# Shaping a nanobody against an archaeal L7Ae family protein

The target, a ribosomal L7Ae/L30e/S12e/Gadd45 family protein from a Nanoarchaeota archaeon: MSLTELKKALKEKTITFGTEKTLKMLRDGKAKKVFISSNCPEATKETIEYYVKLNNIDLIKLRIPNDEIGLTCKKQFGISVLCY

The starting binder, a 125-residue nanobody: QVQLVESGGGVVQTGDSLMLSCTVSGHHFSTFDMGWFRQTPRKQREFVAAIGGRGRRAIYGNSVKGRFTVSRDNAKNMVYLRMNSLKPEDTAVYFCAVIADADSPGSFLEGAAYWGQGTQVTVSS

This is the structural model for those sequences.
């Protein structure tokens, strides 16, 4: 279900990958939707949740870990956080 | 919570070899990418090497390529850094880290989420 939404975003949107880049997009008010991995580090998850609530942004909690997200996104390493 | 403990540092001579170990506790070790970084007192932490969680894909910083080898043993929750042909320039505190994200070799430091306390490596001339 949520993996399908990620795959659609990969085809249709310009994706920002990574925790720090996503936090910058959130702080700048440029993020529209955020995805996190099932194993996203807890401190990172809490910080992302704070900013998505503050900015009224959709947060999608994927049921796959960061290494699977990386594979889906054709990255050589894992991705815990991404946005558009 | 993830805890990382580095060991194996010490004082060695130029040209020597040394192997560092990192013990990782916590959930999902086998899915996390792992990295080695180093720091001297006046500089930011420098990327040394990274290894993928599932595979044996490894990436190295230019200054250590060909001399250092990163490896992991997921059954033991261990990450290793074998350092050959050591130079005085390799003197630093070496840190193990969990890399939560990386979309390019240049982003490993930014993607590090959990850090060890570090182990000192000193290479005498």
């Amino acid at each position: 279900m949520s993996l399908t939404e990620l795959k659609k975003a990969l085809k249709e949107k310009t994706i920002t990958f990574g925790t720090e880049k996503t936090l910058k997009m959130l702080r700048d008010g440029k993020a529209k939707k955020v995805f996190i991995s099932s194993n996203c580090p807890e401190a990172t998850k809490e910080t992302i949740e704070y900013y998505v609530k503050l900015n009224n942004i959709d947060l999608i909690k994927l049921r796959i870990p960061n290494d699977e997200i990386g594979l889906t996104c054709k990255k050589q390493f894992g991705i815990s956080v991404l946005c558009y | 919570q993830v805890q990382l403990v580095e060991s194996g540092g010490g004082v060695v001579q130029t040209g020597d070899s040394l192997m560092l170990s990192c013990t990782v506790s916590g959930h999902h070790f086998s899915t996390f990418d792992m990295g080695w970084f180093r720091q001297t007192p006046r500089k930011q932490r420098e990327f040394v090497a990274a290894i993928g969680g599932r595979g044996r894909r490894a990436i190295y910083g230019n200054s250590v390529k060909g001399r250092f080898t990163v490896s992991r043993d997921n059954a033991k929750n261990m990450v290793y850094l074998r350092m050959n042909s050591l130079k005085p320039e390799d003197t630093a505190v070496y840190f193990c880290a969990v890399i939560a994200d990386a979309d390019s070799p240049g982003s490993f430091l930014e993607g590090a989420a959990y850090w060890g306390q570090g182990t000192q490596v000193t290479v005498s001339s």

The site is largely made of loops. The binder's CDR3 lies along target Gly78 to Val81, reaching Thr19, Lys21 and Pro41. CDR1 meets target Asn39, while CDR2 faces Asp67, Gln76 and Phe77. Numbering is sequential along each chain, not an antibody scheme.

All structures and binding effects here come from computation rather than measurement. Each trial mutates the incumbent, the best design so far.

## Trial 1

What is the expected effect of A102V with D103M? Binding is expected to diminish greatly, so the incumbent stays. Binder Ala102 hydrogen-bonds backbone to backbone with target Gly78, and binder Asp103 forms a salt bridge with target Lys21. The variant cannot be placed reliably, perhaps because valine crowds the backbone pairing or methionine removes the charge.

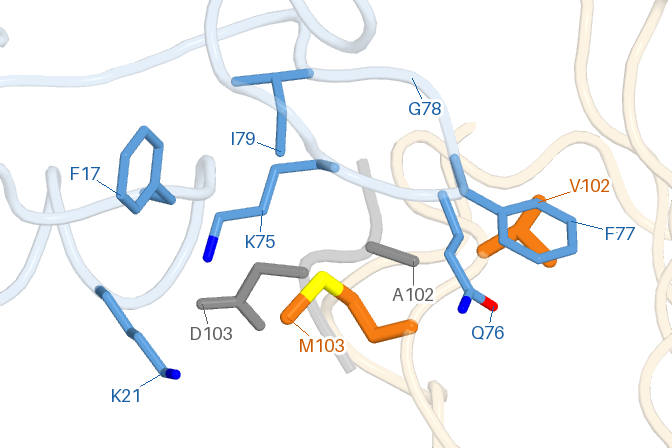
A102V and D103M laid onto the earlier pose, with old side chains gray, new ones orange, and target residues including Lys21 and Gly78 blue. Each close-up shows one of several predicted models, with close polar atoms joined by dashes; the text counts only contacts that most of the models share.

## Trial 2

Do D101Q, F108I and A113L make the association less stable? Yes, it is predicted to be far less stable, and they are dropped. Binder Asp101 hydrogen-bonds to the target backbone at Thr19, Ser80 and Val81, a network that longer, neutral glutamine may not fit. Binder Phe108 and Ala113 rest on target Phe77 and Pro41, respectively, so any of the three could be responsible.

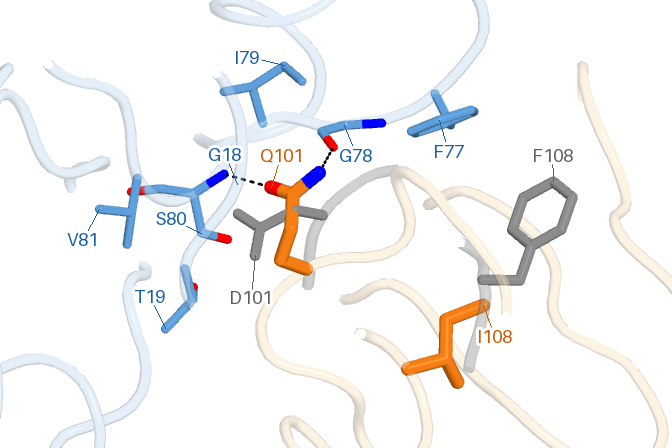
D101Q and F108I near target Thr19, Phe77, Ser80 and Val81.

## Trial 3

What would you expect from H28F, A100W and Y114M? Expect much weaker binding; none is kept. Binder Ala100 sits against target Pro41, its backbone bonded to Asn66 and Ser80, where tryptophan plausibly lacks room. The trial also alters binder His28 and Tyr114, which touch target Asn39 and Pro41, and no dependable arrangement emerges.

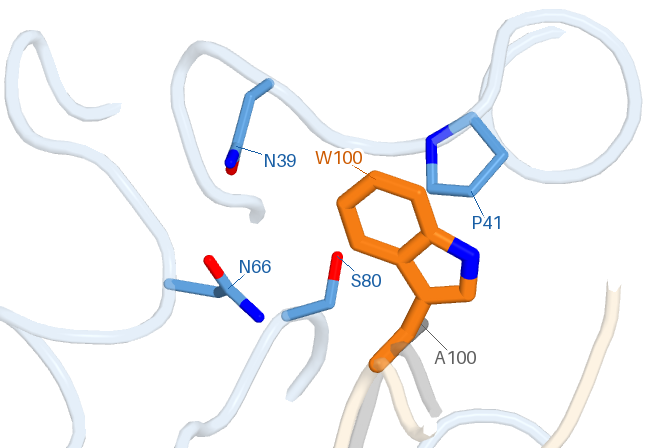
A100W among target Asn39, Pro41, Asn66 and Ser80.

## Trial 4

Would R54K with E110T strengthen the binder's grip? No, the predicted grip weakens, and the incumbent stands. Binder Arg54 forms salt bridges with target Asp67 and Glu68, whereas lysine, with its smaller charged tip, keeps only Asp67. Binder position 110 is peripheral either way, and binder Ala113 leaves target Pro41. These losses may add up.

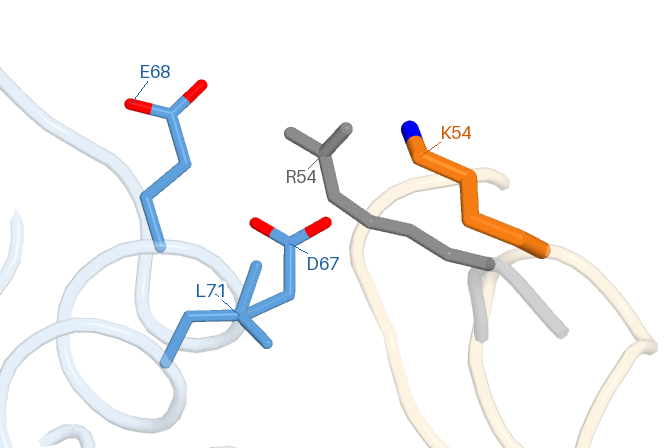
R54K beside target Asp67, Glu68 and Leu71.

## Trial 5

Is R57S an upgrade over the incumbent? No, it is a predicted downgrade and is set aside. Binder Arg57 lies against target Gln76 and hydrogen-bonds to its backbone. Serine seems too short to do the same, and binder His28 also loses target Asn39.

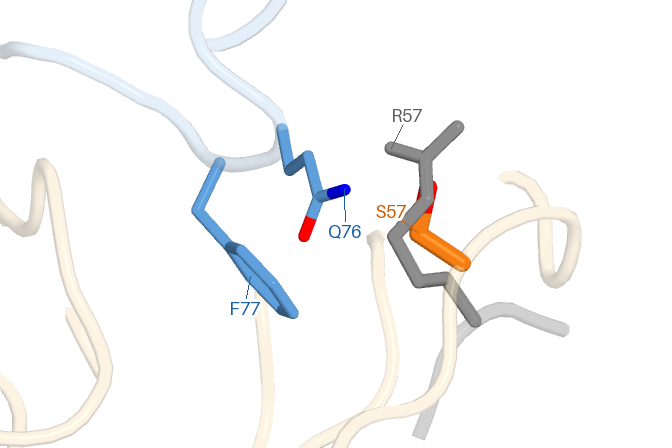
R57S beside target Gln76 and Phe77.

## Trial 6

How is S107D expected to affect binding? It is expected to enhance binding, and it joins the incumbent. Binder Ser107 has no lasting contact, but aspartate forms a salt bridge with target Lys21, taking over from binder Asp103. Binder Glu110 also settles against target Glu20. Position 107 may be the better place from which to reach that lysine.

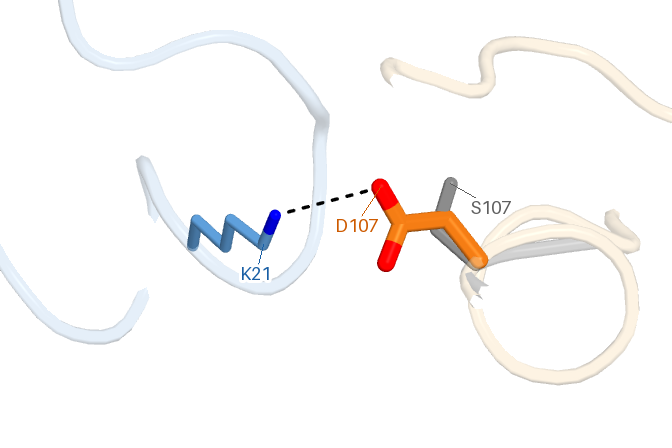
S107D with target Lys21.

## Trial 7

Do R57S, I59G and P105I destabilize the association? Yes, the modelled association is far less stable, so they are discarded. Binder Arg57 bonds to target Gln76, while binder Ile59 and Pro105 press on target Phe77. The variant finds no convincing fit, possibly because the nonpolar cover over that ring is disrupted.

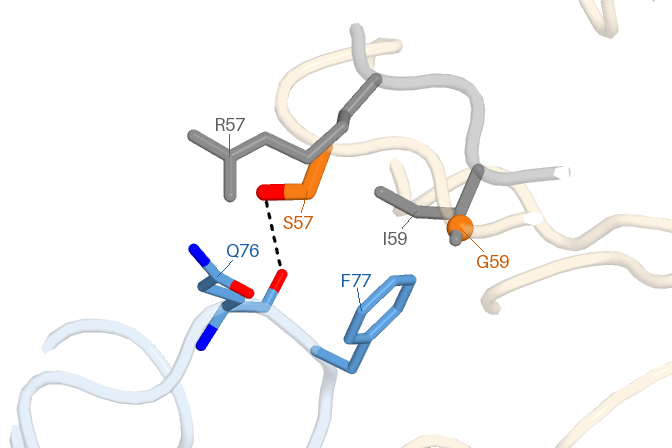
R57S and I59G near target Gln76 and Phe77.

## Trial 8

What should happen with R54Y, R57K and I99L? Expect far weaker binding, leaving the incumbent in place. Tyrosine cannot reproduce binder Arg54's salt bridge with target Asp67, and lysine may miss Arg57's bond to target Gln76. Binder Ile99 only grazes target Asn66. With no trustworthy structure, the cause stays open.

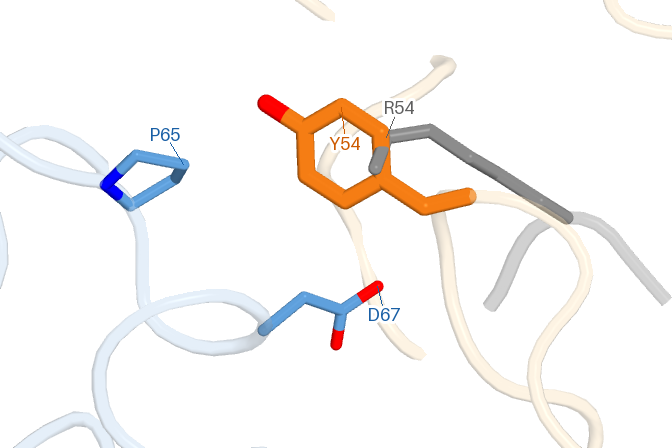
R54Y near target Pro65 and Asp67.

## Trial 9

Would H28T with T31A tighten the grip? Yes, predicted binding strengthens, and both carry forward. Binder position 28 has no steady contact before or after. Binder Thr31 hydrogen-bonds to target Asn39, whereas alanine only brushes that patch. Binder Arg54 regains its salt bridge with target Glu68, but the local contacts do not explain the gain.

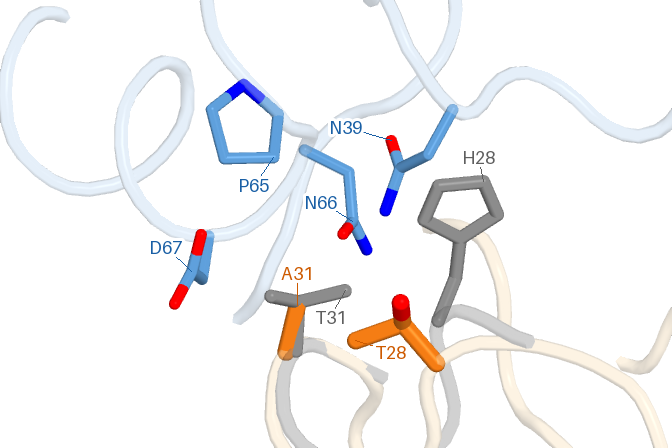
H28T and T31A with target Asn39, Pro65, Asn66 and Asp67.

## Trial 10

Are G52L, R56G and S104R an upgrade? No, they are a predicted sideways move and are not kept. Binder Leu52 gains contact with target Phe77, but Gly56 gives up arginine's bonds to the target backbone at Lys75 and Gln76. Binder Arg104 nears the like-charged target Lys21, and binder Arg54 loses its salt bridges. Gains and losses may cancel.

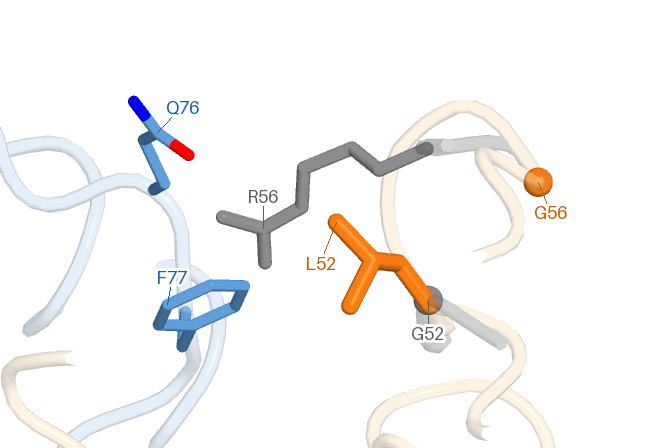
G52L and R56G near target Gln76 and Phe77, with the old binder laid onto the new pose.

## Trial 11

What is the expected effect of G53S with S104R? Essentially none is expected, and the incumbent remains. Binder Ser53 just reaches target Asp67, and binder Arg104 finds no stable partner. Binder Arg57 gains target Phe77, perhaps offsetting the loss of binder Arg54's salt bridges.

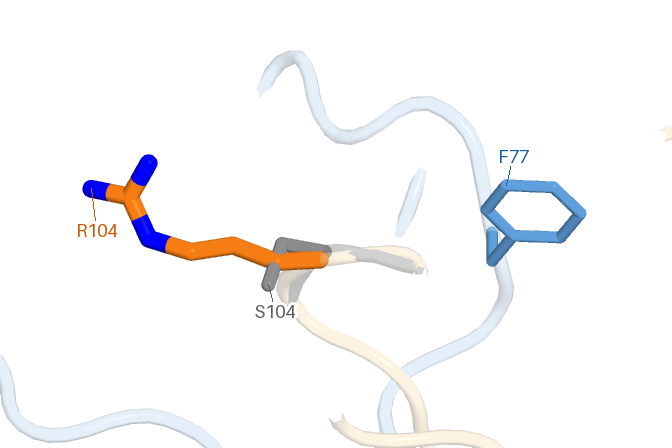
S104R with target Phe77.

## Trial 12

Do G52L, G53S and S104R make the association less stable? No, it is computed to be more stable, and all three are adopted. Binder Leu52 rests on target Phe77, and binder Ser53 hydrogen-bonds to target Asp67. Binder Arg54 trades its salt bridges for target Leu71 and the backbone of Lys75 and Gln76, though binder Arg104 sits near target Lys21.

Only G52L separates this from trial 11, so leucine helps here. Its combination in trial 10 brings no gain, suggesting that the benefit depends on its neighbours.

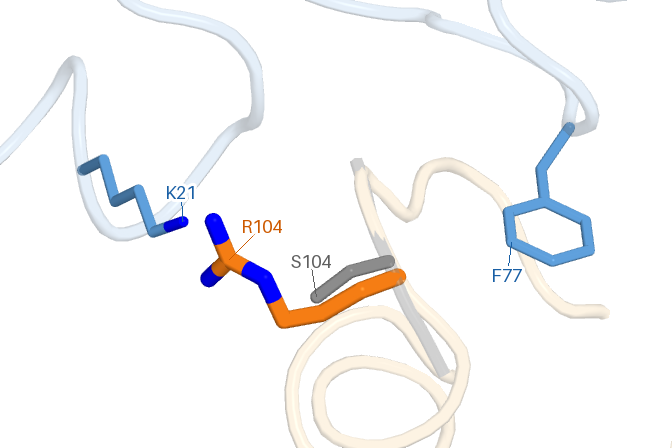
S104R with target Lys21 and Phe77.

## Trial 13

What would you expect from R56G with R57S? Expect roughly unchanged binding; the incumbent holds. Binder Arg56 now has no steady contact, and binder Ser57 forfeits a hydrogen bond to target Gln76. R57S is costly in trial 5, so the remodelled CDR2 may rely on that arginine less.

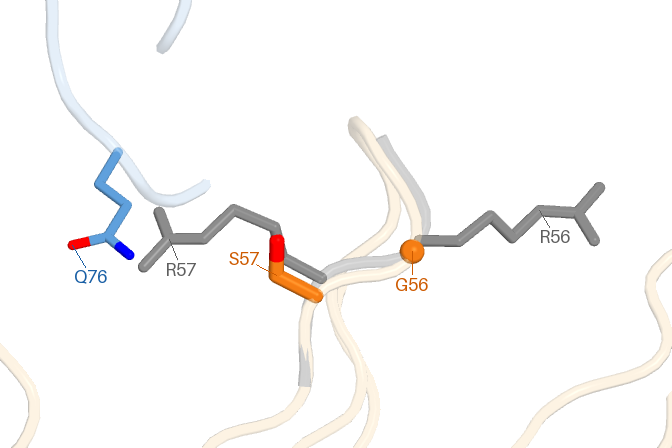
R56G and R57S near target Gln76.

## Trial 14

Would D33Y with I99M strengthen the grip? No, the predicted grip weakens sharply, and neither is retained. Binder Asp33 hydrogen-bonds to the backbone of target Gly78, while binder Ile99 skims target Asn66. No reliable complex results, possibly because tyrosine is too bulky there, although methionine could contribute.

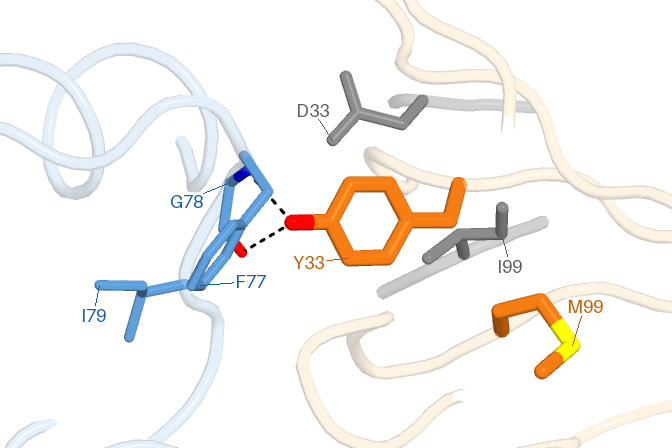
D33Y and I99M near target Phe77, Gly78 and Ile79.

## Trial 15

Is A102E with R104Y an upgrade? No, it is a large predicted downgrade and is dropped. Binder Ala102 touches target Phe77 and pairs with the Gly78 backbone. Glutamate may force bulk and charge into that space, outweighing any relief from removing binder Arg104's charge beside target Lys21.

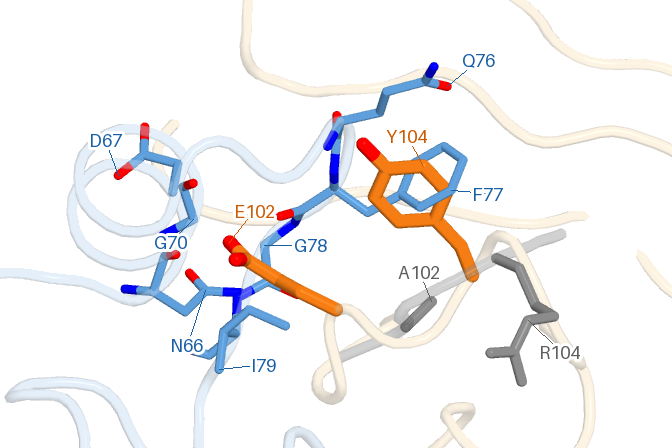
A102E and R104Y laid onto the earlier pose, with target residues including Asn66, Phe77 and Gly78.

## Trial 16

How are R56G, R57S and L109E expected to affect binding? They are expected to enhance it, and all enter the incumbent. Comparison with trial 13 points to L109E, yet neither leucine nor glutamate at this binder position steadily touches the target. The contacts leave the improvement unexplained.

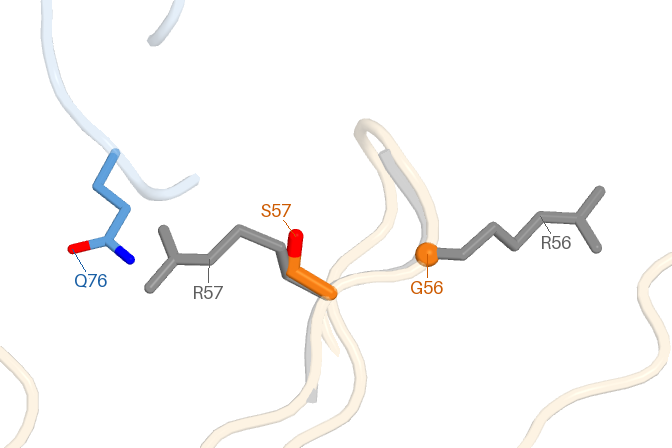
R56G and R57S beside target Gln76.

## Trial 17

Do F32N, S53H and R104W destabilize the association? Yes, predicted stability falls steeply, so the incumbent stays. Binder Phe32 covers target Asn39 and Asn66, binder Ser53 bonds to target Asp67, and binder Arg104 grazes target Phe77. The variant's placement is uncertain; lost aromatic packing and added bulk are both plausible causes.

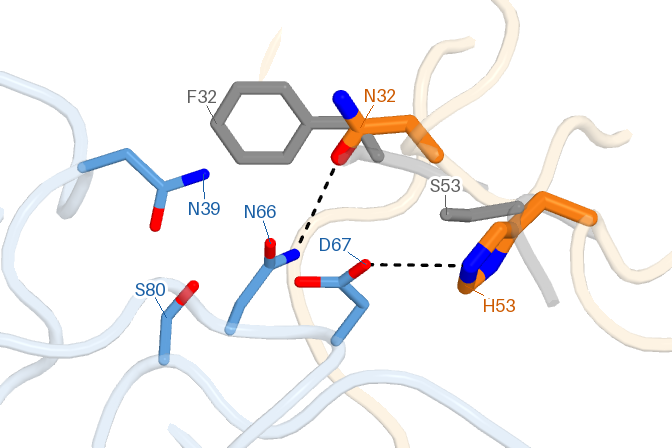
F32N and S53H near target Asn39, Asn66, Asp67 and Ser80.

## Trial 18

What should happen with P105N? Expect much weaker binding; the mutation is not kept. Binder Pro105 lies against target Phe77, while asparagine makes no lasting contact. Binder Leu52 and Ile59 also lose that ring, and binder Ala102 loses its backbone bond to target Gly78. Proline probably supplies both a nonpolar surface and the loop's shape.

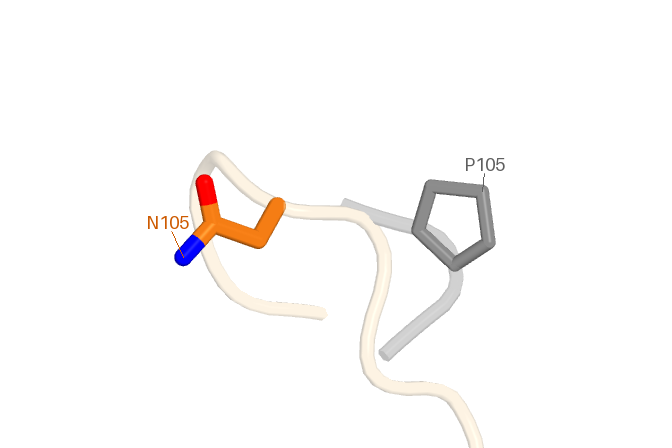
P105N, with the old binder laid onto the new pose.

## The final design

The best design comes from trial 16 and carries H28T, T31A, G52L, G53S, R56G, R57S, S104R, S107D and L109E. It is predicted to bind far better than the start, with a confidently modelled interface.

Its sequence: QVQLVESGGGVVQTGDSLMLSCTVSGHTFSAFDMGWFRQTPRKQREFVAAILSRGGSAIYGNSVKGRFTVSRDNAKNMVYLRMNSLKPEDTAVYFCAVIADADRPGDFEEGAAYWGQGTQVTVSS

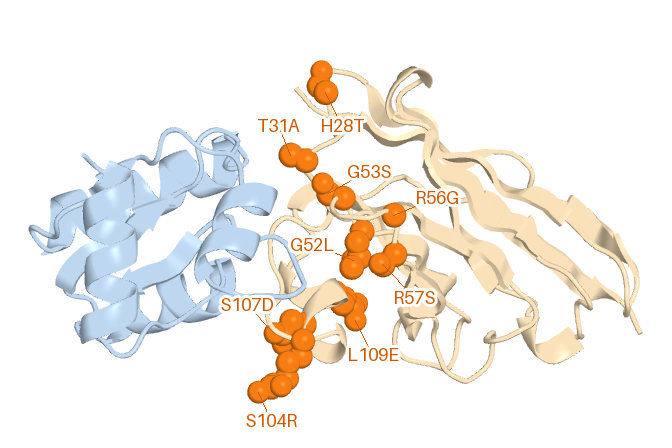
The final complex, with the target pale blue, the binder pale orange and side chains that differ from the start as orange spheres.

## What this target wants

The predictions favor a compact CDR3 core against the target backbone: small alanines at binder positions 100 and 102, flanking an Asp101 that bonds to target Thr19, Ser80 and Val81. They also favor nonpolar side chains around target Phe77, supplied by binder Leu52, Ile59, Pro105 and Phe108, with the clearest evidence for proline.

Around this core, the favored design pairs binder Asp107 and Asp103 with target Lys21 and Lys75, and offers target Asp67 hydrogen bonds from binder Ser53 and Arg54. Binder Phe32 and Tyr114 lay aromatic rings on target Asn39 and Pro41. Glutamate at binder position 109 appears useful without direct contact.

The predictions argue against thinning the cover on target Phe77, or enlarging binder positions 33 and 100 to 102, although the warning about size rests on combined mutations.